# Mutating an antibody Fv against a DUF2087 protein

The target was a DUF2087 domain-containing protein from Alphaproteobacteria: MLGMQDKTIDNALLALRKQIIRAGGKGLNHVEVLLRQRGVDMPRVMPPKRQDAAKRGHMRLLVLEALIDGPKPLTGIAEYVSARRPEIDYSVAYTRCGQCLAKLRNAGRVRREGRMWRNRR

The starting Fv, numbered sequentially along each chain: VH: EVQLVESGGGLVQPKGSLKLSCATSGFTFSKYIMHWVRQAPGKDLEWVARILYSSFSYATYYAASVKDRITISRDDSQSMLYLEMNSLRSEDTAMYYCVRQSKSGNRYMLEFWGQGTTLTVSS VL: EIQMTQTTSSLSASLGDRVTISCRASQDILHFLNWYQQQPDGAVKLLIYYTSNLHSGVPSRFSGSGSGTDYSLTITNLEQEDIATYFCQQSFEYPLTFGGGTKLEIK

Structure prediction before any mutation:
């Protein structure tokens, strides 16, 4: 009985901690002090995962935006995109930009000339 | 002048917990990506974690070696970066650096480093 | 993850010398290679980013080069203040990873 109530209290504090960390709210220090006083291990909290479908649409717009001031190689497009999407590393940006450009080319929105990509007007 | 001052290190027992702090000044903290990097005595530098800023929902990313035992967080109103470590082990003994990522360019440039704070996990 | 290798762990040279420190990545990192200087007291500063760009305030006697998997840092006209350990680091993908360092000593 007492162990069940203690576990319920600890789980509620861990849930509140997780909520504060994910939302960026105040009170984290107070919750963590309480958990430490109770001897509860505090696991790492992963951030909310990105919305892949919405991010894919944003990727397409960024790729087209990168080409507004002239042709760029894939590396330049990936640099433009990675600067504006800091949650992904350059390796991921490079791969996704390449995939995005291939789809845009197939749709007639961009064209490739050698190593350079450009908007179609 | 950019300043990054780590604190909260010290001697802790195995399985203990510790929260490191980094007080920052000389720049608009809320606009910068922040990192923790550590170095065990006589060992290589090891990237530990980074945290984005509010426009990206403070998204975090962690090294596999510390996954599920650490939490990076920030308080933009106080210009503070934090690293909470739980279930401490002897391999967590290291100098811990607070690091600011550059805004210039599209590269992961670990531009400014604090002096570091030492965490020692007793054996 | 990408392993960074600095095969030379220590290097001795004389004041005024030219030295080259090598760094190898386990895969192509497309020039996303940075160099850091760590002083004996532990202080770390960025020297070179994206293979060859000098960070603000870094003396021109430092230079970087390389491509693919092979990169190097060159220091000319060595000065006493160059006593330090030099680390390469890749920023191509997470996790960010560092080389093992090359400790430079002046004879």
């Amino acid at each position: 009985m007492l162990g069940m109530q203690d576990k319920t209290i600890d789980n509620a504090l861990l849930a509140l901690r997780k909520q504060i960390i994910r939302a960026g709210g105040k009170g984290l220090n107070h919750v963590e002090v309480l958990l430490r006083q109770r001897g509860v291990d505090m696991p790492r909290v992963m951030p909310p995962k990105r919305q892949d479908a919405a991010k894919r649409g944003h990727m397409r717009l960024l790729v087209l935006e990168a080409l507004i001031d002239g042709p760029k190689p894939l590396t330049g497009i990936a640099e433009y995109v990675s600067a504006r999407r800091p949650e992904i590393d350059y390796s991921v940006a490079y791969t996704r930009c390449g995939q995005c450009l291939a789809k845009l080319r197939n749709a007639g929105r961009v064209r490739r000339e050698g190593r350079m990509w450009r908007n179609r007007r | 002048e950019v300043q990054l001052v780590e604190s909260g290190g010290g001697l802790v027992q195995p399985k203990g917990s510790l929260k490191l702090s980094c007080a920052t000044s000389g720049f608009t903290f809320s606009k910068y990506i922040m990192h923790w990097v550590r170095q065990a005595p006589g060992k290589d530098l090891e990237w530990v974690a980074r945290i984005l800023y509010s426009s990206f929902s403070y998204a975090t990313y962690y090294a596999a070696s510390v996954k599920d035992r650490i939490t990076i967080s920030r308080d933009d109103s106080q210009s503070m970066l934090y690293l909470e470590m739980n279930s401490l082990r002897s391999e967590d003994t290291a100098m811990y650096y607070c690091v600011r990522q550059s805004k210039s360019g599209n590269r992961y440039m670990l531009e400014f480093w604090g002096q570091g704070t030492t965490l020692t996990v007793s054996s | 993850e990408i392993q960074m290798t600095q095969t030379t762990s220590s290097l001795s040279a004389s004041l005024g010398d030219r030295v080259t420190i090598s760094c190898r990545a386990s895969q192509d990192i497309l020039h996303f290679l940075n160099w850091y200087q760590q002083q004996p007291d532990g202080a770390v500063k960025l020297l070179i980013y994206y293979t060859s760009n000098l960070h603000s305030g870094v003396p021109s006697r430092f230079s970087g080069s390389g491509s693919g998997t092979d990169y190097s840092l060159t220091i000319t006209n060595l000065e006493q203040e160059d006593i330090a350990t030099y680390f390469c680091q890749q920023s191509f993908e997470y996790p960010l990873t560092f080389g093992g360092g090359t400790k430079l000593e002046i004879k």

All structures and binding changes described here were predicted by a computational model, not observed in experiments.

## 1. VH Y108R

After VH Y108R, in CDR-H3, the Fv was predicted to hold the target more loosely than the starting design, which served as the baseline. VH Tyr108 had hydrogen-bonded to the backbone of target Ile88 and Asp89 and rested against Asp89. Arginine might seem a natural partner for that aspartate, but the mutant could not be placed reliably on the target, and it was dropped.

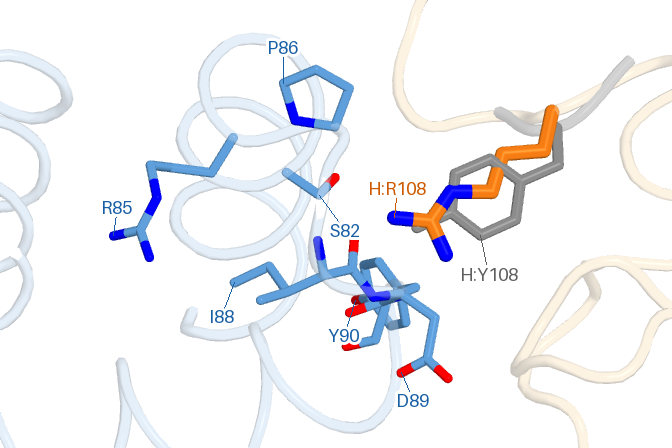
VH Y108R near target Ile88, Asp89 and Tyr90, with the old side chain in gray, the new one in orange and target residues in blue. In every panel, a dashed line is a polar contact in that particular model; only those that persist from model to model count as bonds in the text.

## 2. VH F56W

Given VH F56W, in CDR-H2, the Fv was expected to bind much worse, so the baseline stood. VH Phe56 had lain against target Pro86, a common pairing of an aromatic face with a proline ring. The larger tryptophan may have fitted poorly, although no dependable bound structure emerged to show how.

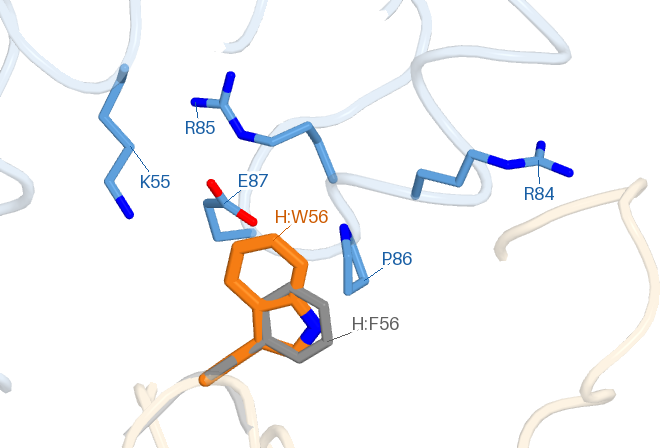
VH F56W with target Arg85, Pro86 and Glu87.

## 3. VH G105Y

With VH G105Y, in CDR-H3, the Fv was expected to bind less tightly. VH Gly105 had only grazed target Ala83. A tyrosine could in principle have added contact, but the mutant's placement was uncertain. The loop may have lacked room for a ring or needed glycine's backbone freedom, and glycine stayed.

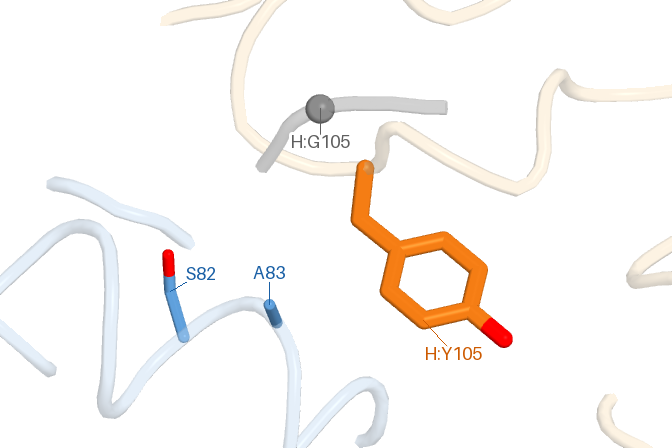
VH G105Y beside target Ser82 and Ala83.

## 4. VH L52G

VH L52G, in CDR-H2, yielded a far looser binder in the prediction and was discarded. VH Leu52 had packed against target Pro86 and Glu87, sharing the proline with VH Ile33 and Phe56. Glycine probably left a hole in this hydrophobic cluster, and the model found no convincing way to seat the mutant.

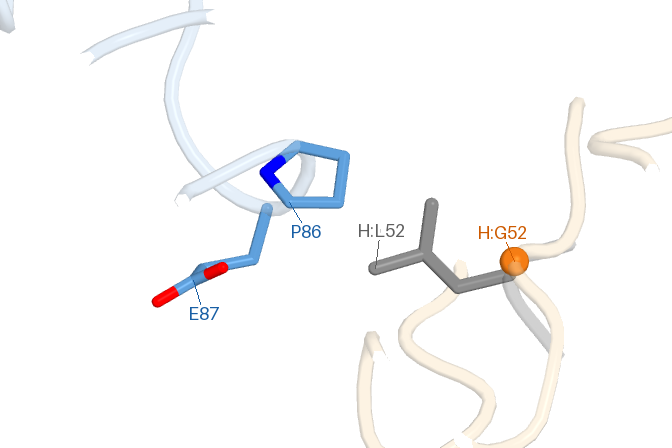
VH L52G beside target Pro86 and Glu87.

## 5. VH Y108T

For predicted binding, VH Y108T was very harmful, and the baseline was unchanged. Threonine retained a hydroxyl, but on a short, beta-branched side chain unlikely to reach the backbone of target Ile88 and Asp89 as tyrosine had. With no trustworthy complex, it was unclear whether lost contacts or a changed loop shape mattered more.

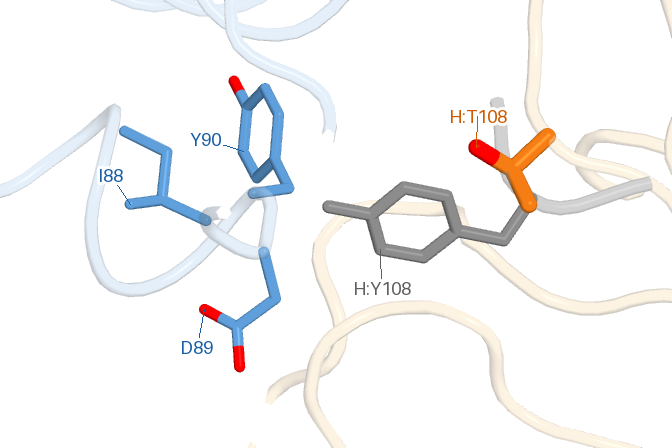
VH Y108T near target Ile88, Asp89 and Tyr90.

## 6. VH Y108L

The computed result for VH Y108L was tighter binding, and this mutant became the baseline. Leucine gave up tyrosine's hydrogen bonds to target Ile88 and Asp89 and made no consistent target contact of its own, while the Fv shifted position.

Direct contacts therefore did not explain the gain. Since arginine and threonine had both fared badly, a medium-sized nonpolar side chain may have helped CDR-H3 settle into a better shape.

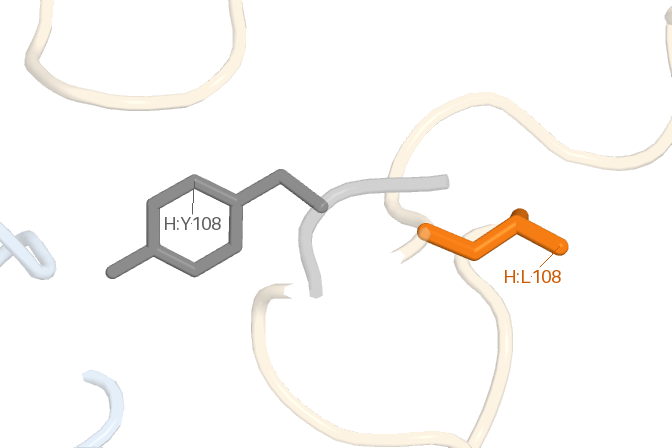
VH Y108L, with no target residue close enough to be drawn.

## 7. VL F32H

After VL F32H, in CDR-L1, the Fv was predicted to hold the target far more loosely than the baseline did. VL Phe32 had packed against target Tyr90. Histidine's smaller, more polar ring was probably a poorer partner for that tyrosine, though the mutant had no well-defined binding mode. It was not kept.

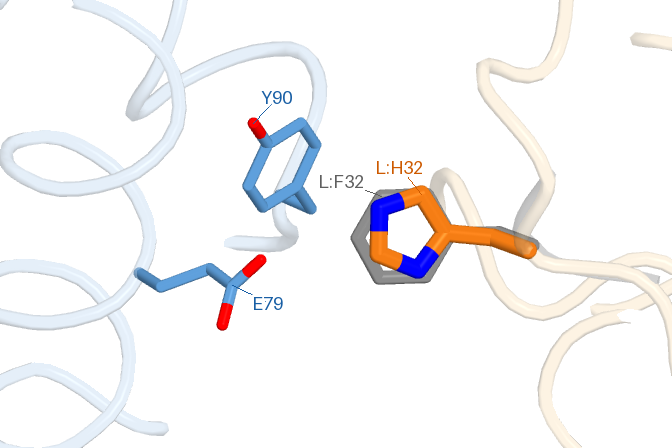
VL F32H with target Glu79 and Tyr90.

## 8. VH F56W

Given VH F56W, now on top of VH Y108L, the Fv was expected to bind worse. Whereas VH Phe56 had packed against target Pro86 alone, tryptophan also reached Arg85 and Glu87. The Fv shifted, and VH Asn106 gained a hydrogen bond to the backbone of target Glu79 and contact with target Ala83.

These additions did not explain the decline, but they showed that more contact need not mean a better design. Phenylalanine stayed.

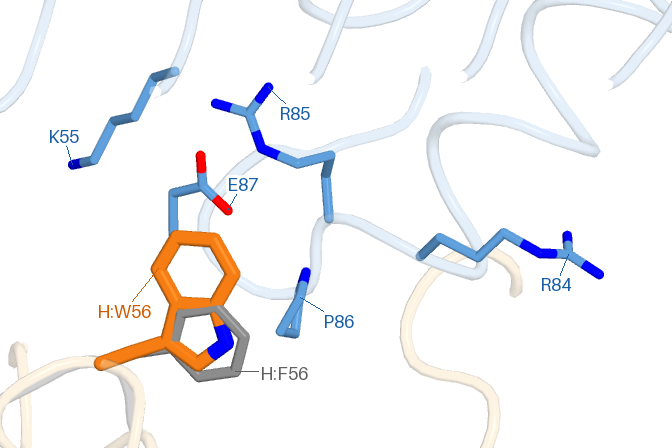
VH F56W alongside target Arg85, Pro86 and Glu87.

## 9. VL F92M

With VL F92M, in CDR-L3, the Fv was expected to bind less tightly, and the mutation was set aside. VL Phe92 had lain against target Tyr90 and Ser91, with a backbone-to-backbone hydrogen bond to the serine. Methionine merely brushed target Val92 in a different binding arrangement. The ring's packing may have held the two backbones in register.

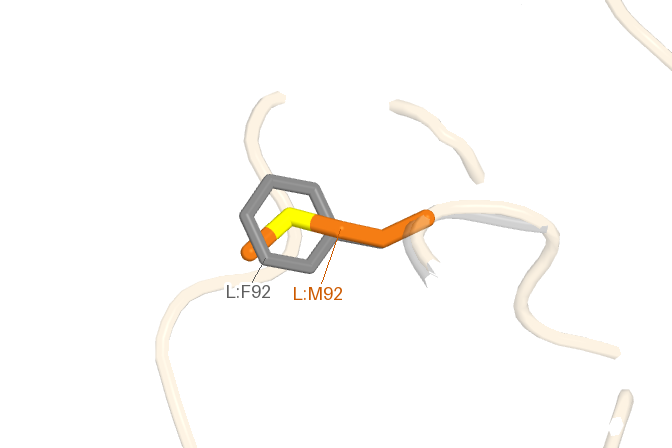
VL F92M, with no target residue near enough to show.

## 10. VH N106G

VH N106G, in CDR-H3, yielded a tighter predicted binder and joined VH Y108L in the baseline. VH Asn106 had hydrogen-bonded to target Ser82 and packed against target Tyr90. In the shifted complex, glycine only skimmed target Glu79, Ser82, Ala83 and Tyr90.

Such light contacts could hardly account for the improvement. Removing the side chain may have let the loop fit more comfortably against the target helix bearing Glu79, Ser82 and Ala83.

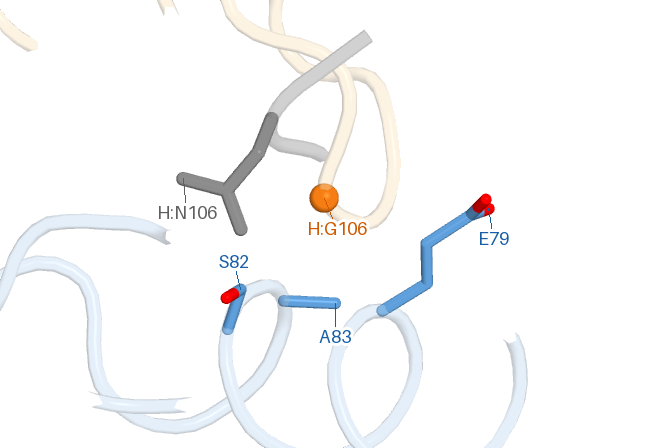
VH N106G next to target Glu79, Ser82 and Ala83.

## 11. VL E93K

For modelled binding, VL E93K in CDR-L3 was beneficial, and it too was carried forward. VL Glu93 had touched and hydrogen-bonded to target Ser91. Lysine lost that bond but packed against both target Asp89 and Ser91 as the Fv shifted. No salt bridge appeared, yet replacing a negative charge with a positive one beside the aspartate plausibly relieved repulsion.

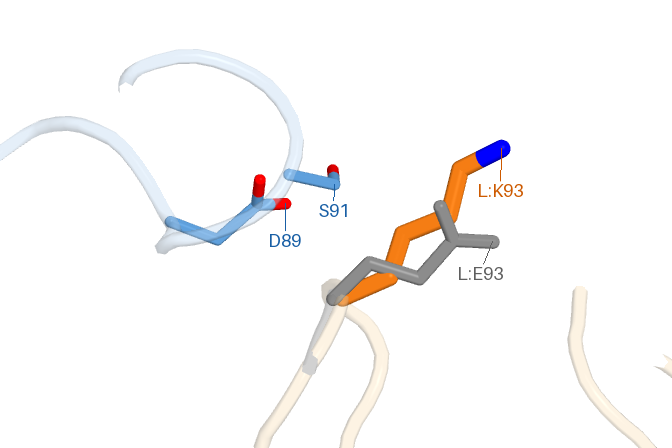
VL E93K beside target Asp89 and Ser91.

## 12. VL F32Y

After VL F32Y, the Fv's predicted hold on the target was far looser than the baseline's, so phenylalanine remained. The mutation added just a hydroxyl to the ring that had met target Tyr90, yet no reliable complex was obtained. Together with the histidine result, this suggested a site that tolerated polar groups poorly, perhaps because they would be buried without a partner.

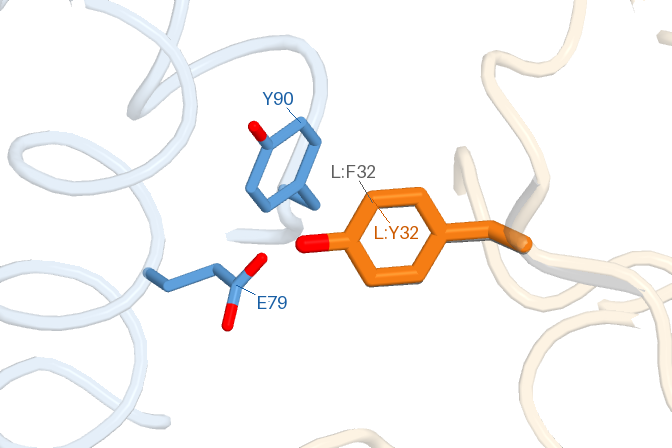
VL F32Y near target Glu79 and Tyr90.

## 13. VL S91E

Given VL S91E, in CDR-L3, the Fv was expected to bind much worse, and the mutant was dropped. VL Ser91 had made only glancing contact with target Tyr90. Glutamate brought extra bulk and a negative charge toward a target surface that already carried acidic residues. Either could have hurt, but the mutant's position was too uncertain to tell.

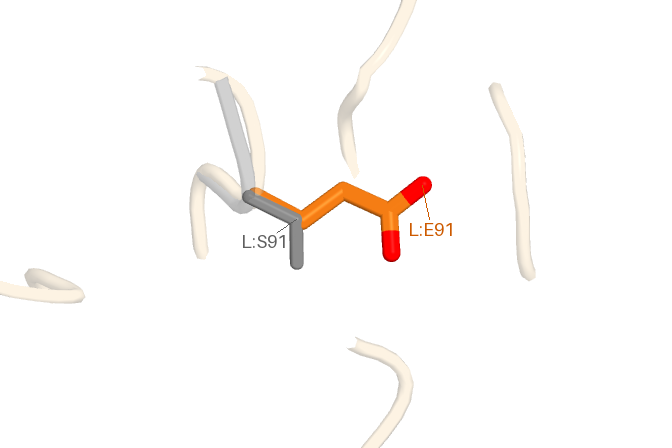
VL S91E, with no target residue within drawing range.

## 14. VL Y94R

Much weaker binding was computed for VL Y94R, in CDR-L3, leaving the baseline in place. Like VL Tyr94, arginine packed against target Asp89 and hydrogen-bonded to it through its own backbone, and it added a salt bridge to that aspartate.

However, the Fv moved. VH Tyr58 gained contact with target Gly24, but VH Leu52 came off target Pro86, VL Phe92 lost its backbone hydrogen bond with target Tyr90, and VL Lys93 no longer packed against target Asp89. These losses apparently outweighed the new charge pair.

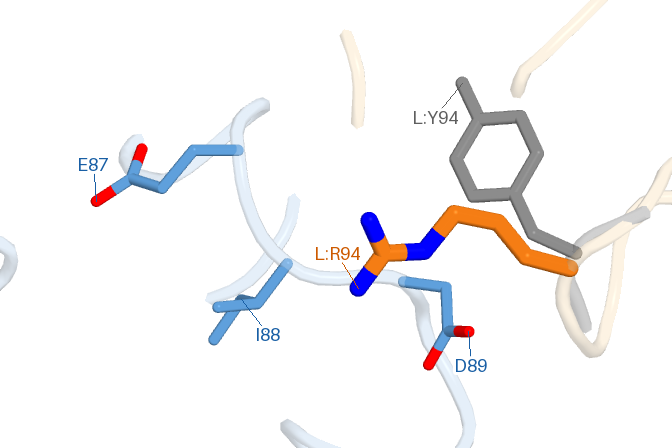
VL Y94R with target Glu87, Ile88 and Asp89.

## 15. VL F32M

With VL F32M, the Fv was expected to bind about as tightly as the baseline, which was retained. Methionine took over phenylalanine's packing against target Tyr90, although the Fv shifted and VL Lys93 lost its packing with target Asp89. Set beside histidine and tyrosine, this result suggested that being nonpolar mattered more here than being aromatic.

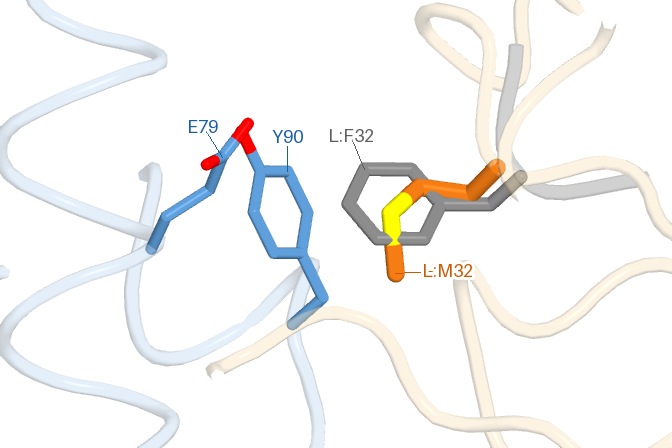
VL F32M beside target Glu79 and Tyr90.

## 16. VL S91R

VL S91R yielded a far looser binder in the prediction and was not adopted. In place of serine's faint contact with target Tyr90, arginine formed a salt bridge with target Glu79. But the Fv shifted, VH Arg107 lost its own salt bridge to that glutamate, and VL Lys93 slipped off target Asp89.

The new bridge thus only replaced an existing one. Because both charges had failed at VL position 91, the site probably needed a small, neutral residue.

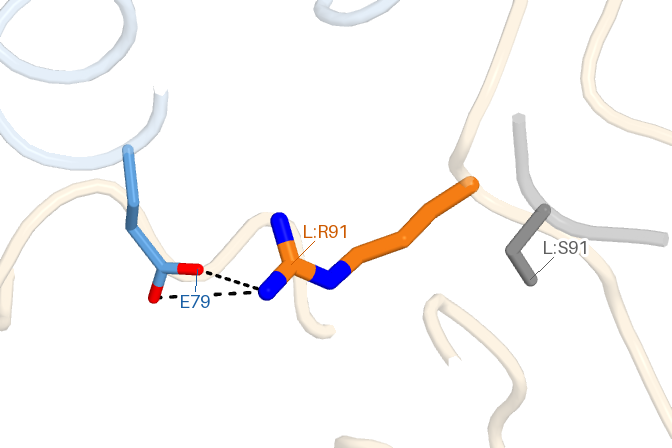
VL S91R with target Glu79.

## What the target wanted from a binder

The best design carried VH N106G + VH Y108L + VL E93K and was predicted to bind far better than the starting Fv, with a confidently modelled interface.

Its sequence was: VH: EVQLVESGGGLVQPKGSLKLSCATSGFTFSKYIMHWVRQAPGKDLEWVARILYSSFSYATYYAASVKDRITISRDDSQSMLYLEMNSLRSEDTAMYYCVRQSKSGGRLMLEFWGQGTTLTVSS VL: EIQMTQTTSSLSASLGDRVTISCRASQDILHFLNWYQQQPDGAVKLLIYYTSNLHSGVPSRFSGSGSGTDYSLTITNLEQEDIATYFCQQSFKYPLTFGGGTKLEIK

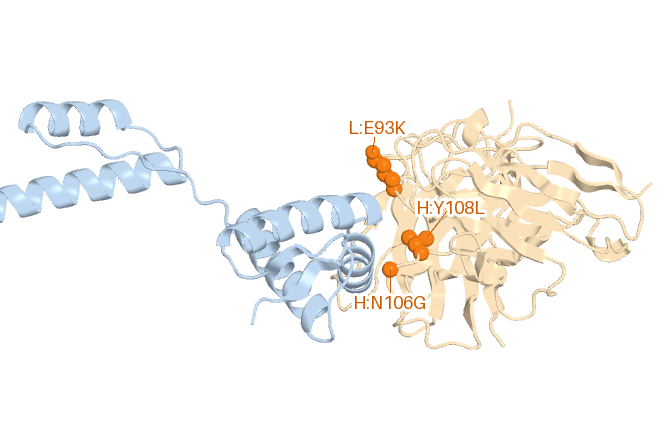
The whole final complex, with the target in pale blue, the Fv in pale orange and the mutated side chains as orange spheres.

The predictions favored nonpolar packing around target Pro86 and Tyr90. VH Ile33, Leu52 and Phe56 gathered on the proline, where neither glycine at VH 52 nor tryptophan at VH 56 was tolerated. VL Phe32 and Phe92 met Tyr90, and VL Leu30 lay against target Tyr94. Methionine could stand in at VL 32 but not at VL 92.

Polar contacts completed the interface. VL Phe92 paired its backbone with those of target Tyr90 and Ser91, the backbone of VL Tyr94 bonded to target Asp89, VH Arg50 bonded to the backbone of target Glu87, and VH Arg107 formed a salt bridge with target Glu79. The model preferred lysine to glutamate at VL 93, beside target Asp89. In CDR-H3 it favored glycine at VH 105 and 106 and leucine at VH 108, possibly for the sake of loop shape.

The predictions argued against polar rings at VL 32, long charged side chains at VL 91, arginine or threonine at VH 108, and arginine at VL 94, where a new salt bridge came at the expense of established contacts.